Student: A tryptophan, the bulkiest of residues, sits in a loop at this site on a putative signal-transduction protein with CBS domains from Terriglobia.

The target is: MKCKQAMTPDPVCCIPTDTVSNVAKRMKTEDVGSLPVCESRTSRKLVGIITDRDLAIKVVADSRDPNKVTTGDVMTWNPMTCHPDDDLDIAVHSMQSEQVRRIPIVNDAGVLVGIISQADIALRGSRPERTGEMVEDISRHSHAGVF

The starting 94-residue minibinder is: DRRDRRLLRLILKLIRHYRRVYRRYRKQARHWKDVFEKFREKYPNGENFDESQAYEYHIYRKQWRNSRRQAIKYYRFYLFFRKLYDRYKRRHHH

Structure prediction before any mutation:
């Protein structure tokens, strides 16, 4: 199964100049813990990802004004992504390796075309535990301090 | 034996994946390095930046450093899976 078959196409994104207050409201209305960040709404070229953890730790914990702090100030720049033609197992591996619940799908031009969540993987009948177990087992046997 | 072939194919796909991601971030790092160096040439007295110029300086340098860090990270993953493929192939295919 390819990522393009399992992904949510054309996901809601934000831009770096959006305030974190507006981003938090969008996470609430979309019922998601993260949003992809695009260079602009028209280009949709992926530049980052922002999470509810970013908001809690980088804004709330530091008592910053959420109406003045921008998404670009606190987002993770240049996140791991997958390609729509990648096998779904690559997305499963990448989510486990990066410890993320959602992974952006970008085409060759870097344009955001989809997003895959853990729920998407479960609905498609993928074997995420098996893929993660194999890579984990190999890493343990190889004394894999590289990660 | 069927499991071994499936695992080797998965490792090859991971090698290809990490190579592609590494190349993407290496290209980005080169781009942002060029942007940052051109900015520095345009403003040789960096201590006299106005607020907008100081923001640009910070963003360009951050993009360069982050892209380079990601390129190095995923190059190491690529090398790890290359070595793993060779070890696993030797154990399971003679």

How do they meet?

Tutor: Every structure and outcome here is a computed prediction, untested by experiment. Two binder helices cover the target's loop around Trp77, Asn78 and Met80, and its helices bearing Ile90, His93, Met134 and Ile138. Mutations are always in the binder, and each variant is compared with the best so far, the working design.

Student: Is p.Lys13Glu an improvement over the start?

Tutor: Yes, a predicted improvement, and it becomes the working design. In helix 1, Lys13 forms a salt bridge with target Asp87, whereas glutamate rests against target Ile90. Binder Leu10 also gains contact with target Met134, while Lys73 loses its bridge to target Glu98. The added packing may outweigh the lost charge pairs.

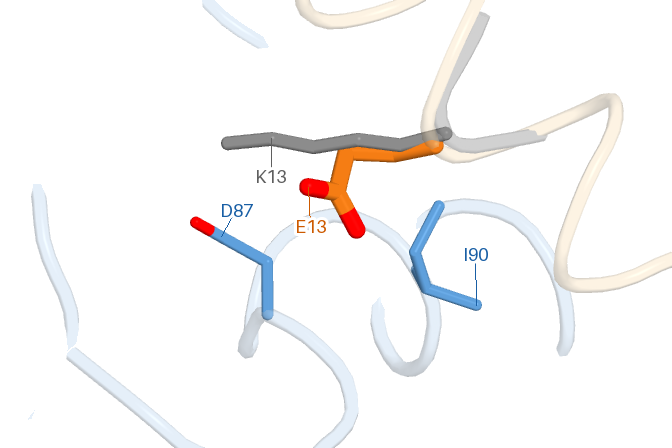
The p.Lys13Glu site, with the old side chain gray, the new one orange, and target Asp87 and Ile90 blue. Here and below, any dashes link polar atoms that lie close in one sampled model; the text counts only contacts that most of the models share.

Student: Does p.Phe80Gln raise, lower or preserve binding?

Tutor: It lowers predicted binding. The helix 2 ring lies against target His141 and Ser142, while glutamine only grazes target Ala144 and Val146. A flexible polar chain probably covers this surface less well.

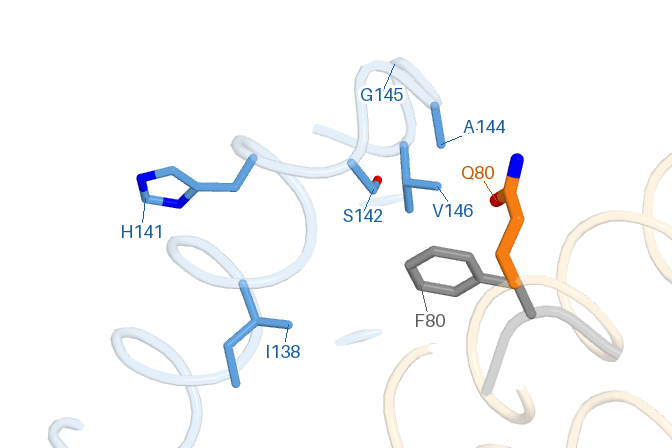
Mutation p.Phe80Gln beside target His141, Ser142, Ala144 and Val146.

Student: Would p.Arg6His, p.Glu13Ile, p.Arg20His and p.Arg24Gln together make a stronger or weaker candidate?

Tutor: Much weaker, the prediction suggests. Binder Arg6 and Arg20 pair with target Asp89 and Asp86 beforehand, but the variant cannot be placed reliably. Removing three arginines near an acidic surface may hurt, though no mutation can be singled out.

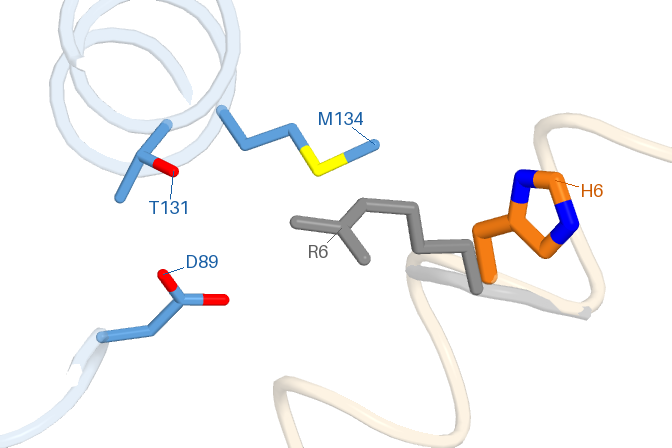
Mutation p.Arg6His, overlaid on the earlier pose, near target Asp89, Thr131 and Met134.

Student: Does p.Asn66Thr improve on the working design?

Tutor: Yes, by a large predicted margin, and it is kept. Asn66 in helix 2 has no consistent partner; threonine packs against target Trp77 and hydrogen-bonds to target Asn78. Its methyl and hydroxyl seem to suit this pairing of ring and amide. Binder His17 and Tyr18 also settle onto target Met80.

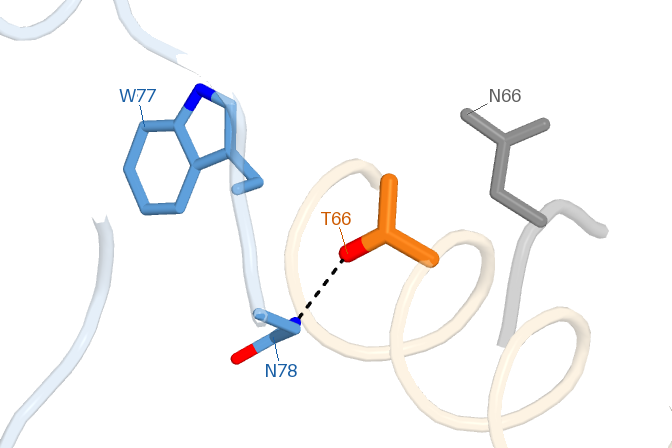
Mutation p.Asn66Thr beside target Trp77 and Asn78.

Student: What do p.Leu10Phe, p.Ile11Leu, p.Tyr55His and p.Lys73Leu together do to binding?

Tutor: They lower it sharply in the prediction. Phe10 gains packing around target Ile90 and Val135, but position 11 lets go of target Ile138, and position 73 of target Glu98 and Phe147. Position 55 stays marginal. The losses may outweigh the gain, but their shares are unknown.

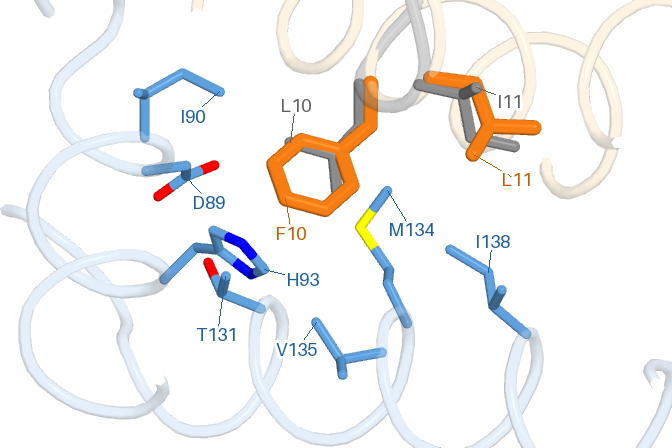
Mutations p.Leu10Phe and p.Ile11Leu near target Ile90, Val135 and Ile138.

Student: Would p.Arg87Gly be stronger or weaker?

Tutor: Far weaker, as modelled. Arginine only brushes target Ser142 and glycine has no lasting contact, so local contacts explain little. Glycine may loosen helix 2, and binder His17 and Tyr18 both slip off target Met80.

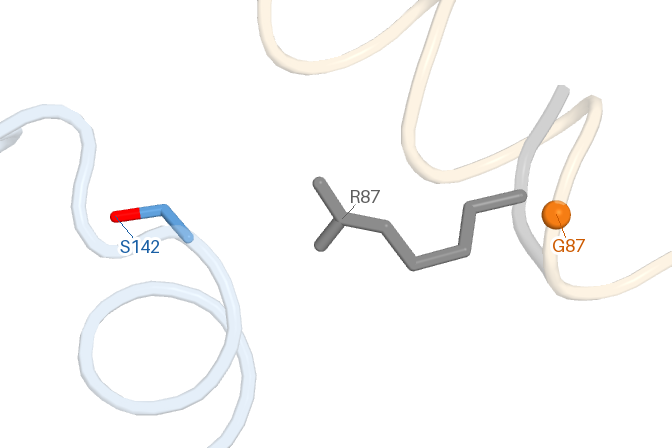
Mutation p.Arg87Gly beside target Ser142.

Student: Is combining p.Leu10Tyr, p.Arg24Lys, p.Gln28Tyr and p.Arg76Ile an improvement?

Tutor: No, it's predicted to be a long step backward. Tyr10 packs more fully around target Ile90, Lys24 keeps the hydrogen bond to target Thr81, and position 76 stays peripheral. Tyr28 touches target Asn78 without glutamine's hydrogen bond, and packing on target Met80 thins. The cause isn't isolated.

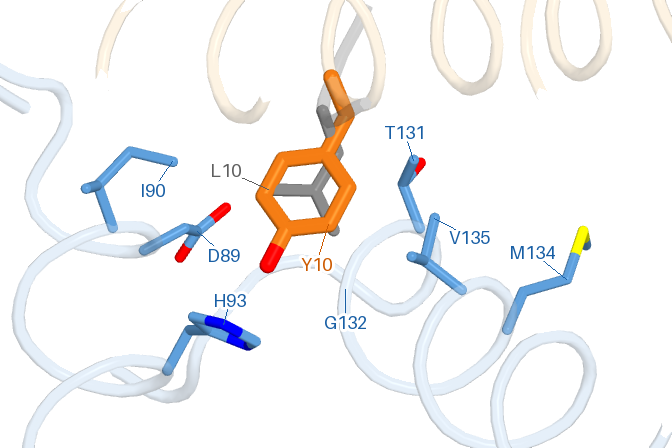
Mutation p.Leu10Tyr among target Asp89, Ile90, Thr131 and Val135.

Student: Do p.Arg6Met, p.Arg20Lys, p.Phe77Gln and p.Arg87Phe raise, lower or preserve binding?

Tutor: They greatly lower expected binding, and leave no trustworthy arrangement to inspect. In the working design, Arg20 bridges target Asp86 and Asp108, and Phe77 covers target Val146 and Phe147. Disturbing either could matter.

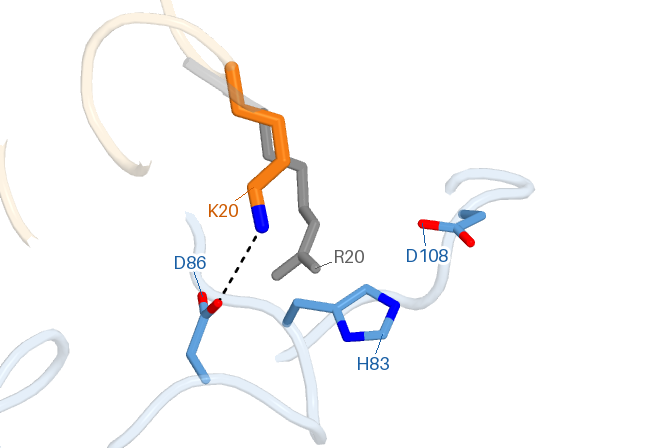
Mutation p.Arg20Lys with target His83, Asp86 and Asp108.

Student: Would p.Val21Leu make a stronger or weaker candidate?

Tutor: Much weaker, by prediction. Both side chains reach target Met80 from helix 1, but with leucine, binder His17 loses that contact and Arg20 loses target Asp108. The extra bulk may displace its neighbours.

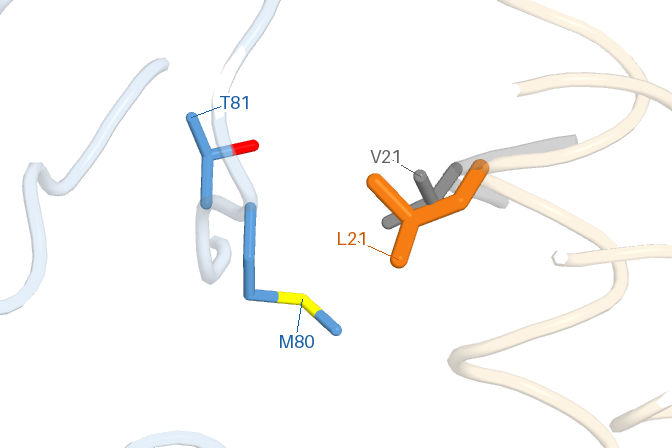
Mutation p.Val21Leu beside target Met80 and Thr81.

Student: Is p.Phe77Leu an improvement?

Tutor: No, it's a large computed setback. Phenylalanine in helix 2 rests on target Val146 and Phe147, while leucine holds neither steadily. Being hydrophobic is apparently insufficient without the ring's reach.

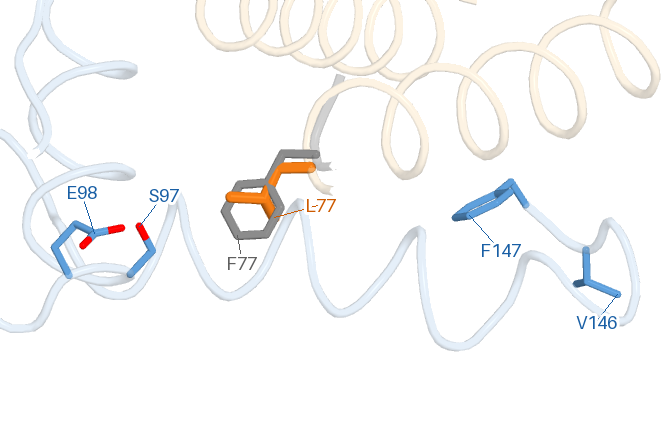
Mutation p.Phe77Leu near target Val146 and Phe147.

Student: How does p.Tyr18His affect binding?

Tutor: It lowers modelled binding. Tyrosine in helix 1 lies against target Met80 and His93 and hydrogen-bonds to the latter. Histidine scarcely meets either, probably because it is shorter.

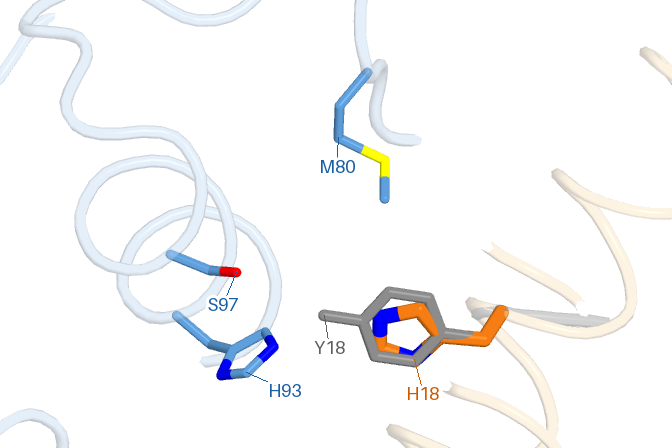
Mutation p.Tyr18His with target Met80, His93 and Ser97.

Student: Is p.Ser67Leu a stronger or weaker candidate?

Tutor: Far weaker, the prediction says. Serine in helix 2 hydrogen-bonds to target Asn78; leucine merely leans on it, and binder Gln28 loses its bond there too. That amide seems to need polar partners.

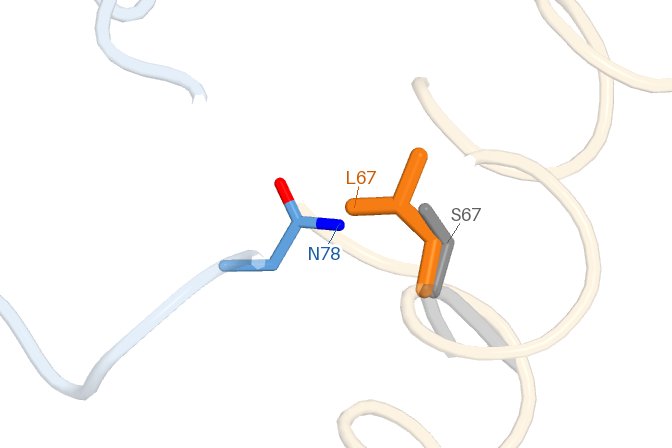
Mutation p.Ser67Leu beside target Asn78.

Student: Do p.Arg3Tyr, p.Leu14Ile, p.Gln63Leu and p.Arg87Gly together improve on the working design?

Tutor: Yes, they are predicted to, and all four carry forward. Position 3, previously unengaged, now packs against target Met134 and hydrogen-bonds to target Asp137. Leu63 gives up a bond to target Asn78 but adds target Val47 alongside Trp77. Ile14 keeps target His93 and loses Ile90, while Gly87 stays marginal. New hydrophobic contact may explain the gain. Since p.Arg87Gly alone fares badly, being part of this variant doesn't show that it helps.

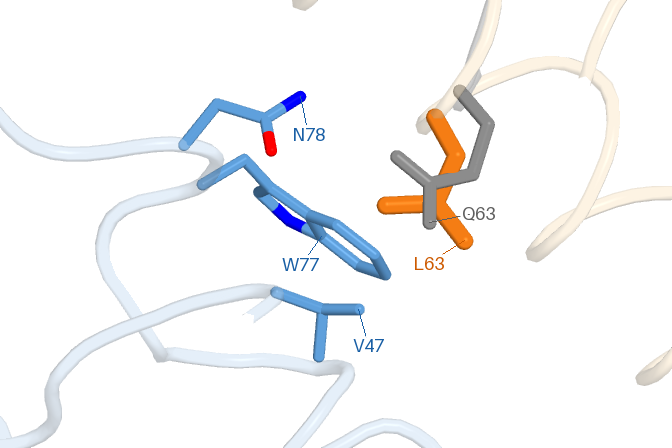
Mutation p.Gln63Leu with target Val47, Trp77 and Asn78.

Student: Does p.Leu10Glu raise, lower or preserve binding?

Tutor: It lowers predicted binding steeply. Leucine in helix 1 packs against target Met134, whereas glutamate brings a negative charge near target Asp89. Binder Tyr3 also loses its hold on target Met134 and its bond to Asp137. Repulsion and lost packing probably both contribute.

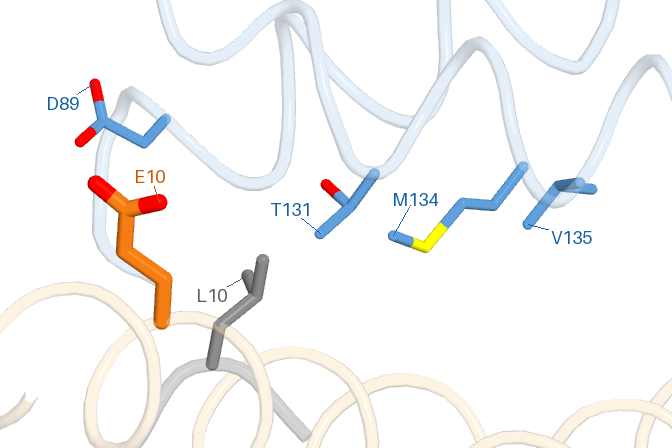
Mutation p.Leu10Glu near target Asp89 and Met134.

Student: Would p.Leu84Val be stronger or weaker?

Tutor: Neither; it seems equivalent in the prediction, so leucine stays. From helix 2, valine retains target Ile138 and Ser142 but drops Ser139 and Ala144, suggesting those two contacts are dispensable here.

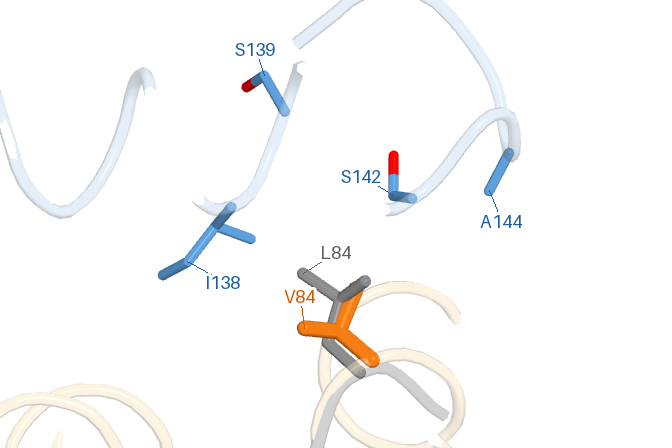
Mutation p.Leu84Val with target Ile138, Ser139, Ser142 and Ala144.

Student: Which design is best overall?

Tutor: The one carrying p.Arg3Tyr, p.Lys13Glu, p.Leu14Ile, p.Gln63Leu, p.Asn66Thr and p.Arg87Gly. It is predicted to be far better than the start, with a confidently modelled interface.

Its sequence is: DRYDRRLLRLILEIIRHYRRVYRRYRKQARHWKDVFEKFREKYPNGENFDESQAYEYHIYRKLWRTSRRQAIKYYRFYLFFRKLYDGYKRRHHH

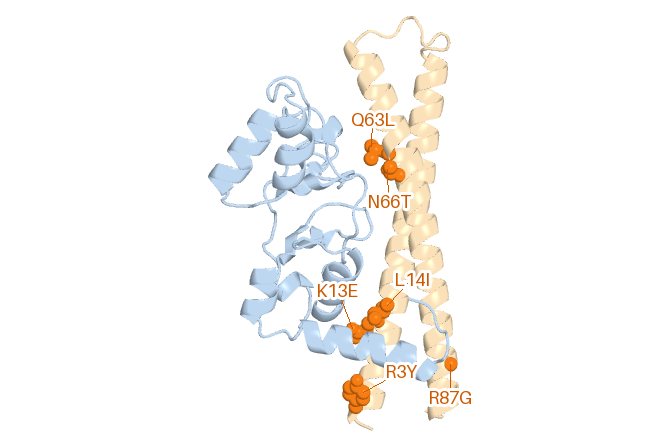
The final complex, with the target pale blue, the binder pale orange and the mutated side chains as orange spheres.

Student: So what does this target want from a binder?

Tutor: At target Trp77 and Asn78, the predictions favor nonpolar contact with the ring and hydrogen bonds to the amide. Binder Thr66 supplies both, supported by Gln28, Ser67 and possibly Leu63. Around target Met80 and His93, they favor the binder's compact Val21 and long, aromatic Tyr18, with His17 alongside.

Near target Met134, they favor leucine at binder position 10, and toward the target's tail, phenylalanines at 77 and 80, although Phe77 is not a steady contact in the final complex. Position 13 does better with glutamate than lysine, 84 accepts leucine or valine, and binder Arg20 plausibly suits target Asp86 and Asp108.

They argue against negative charge at binder position 10, extra bulk at 21, a hydrophobic replacement at 67, smaller side chains at 18, 77 or 80, and glycine at 87 on its own.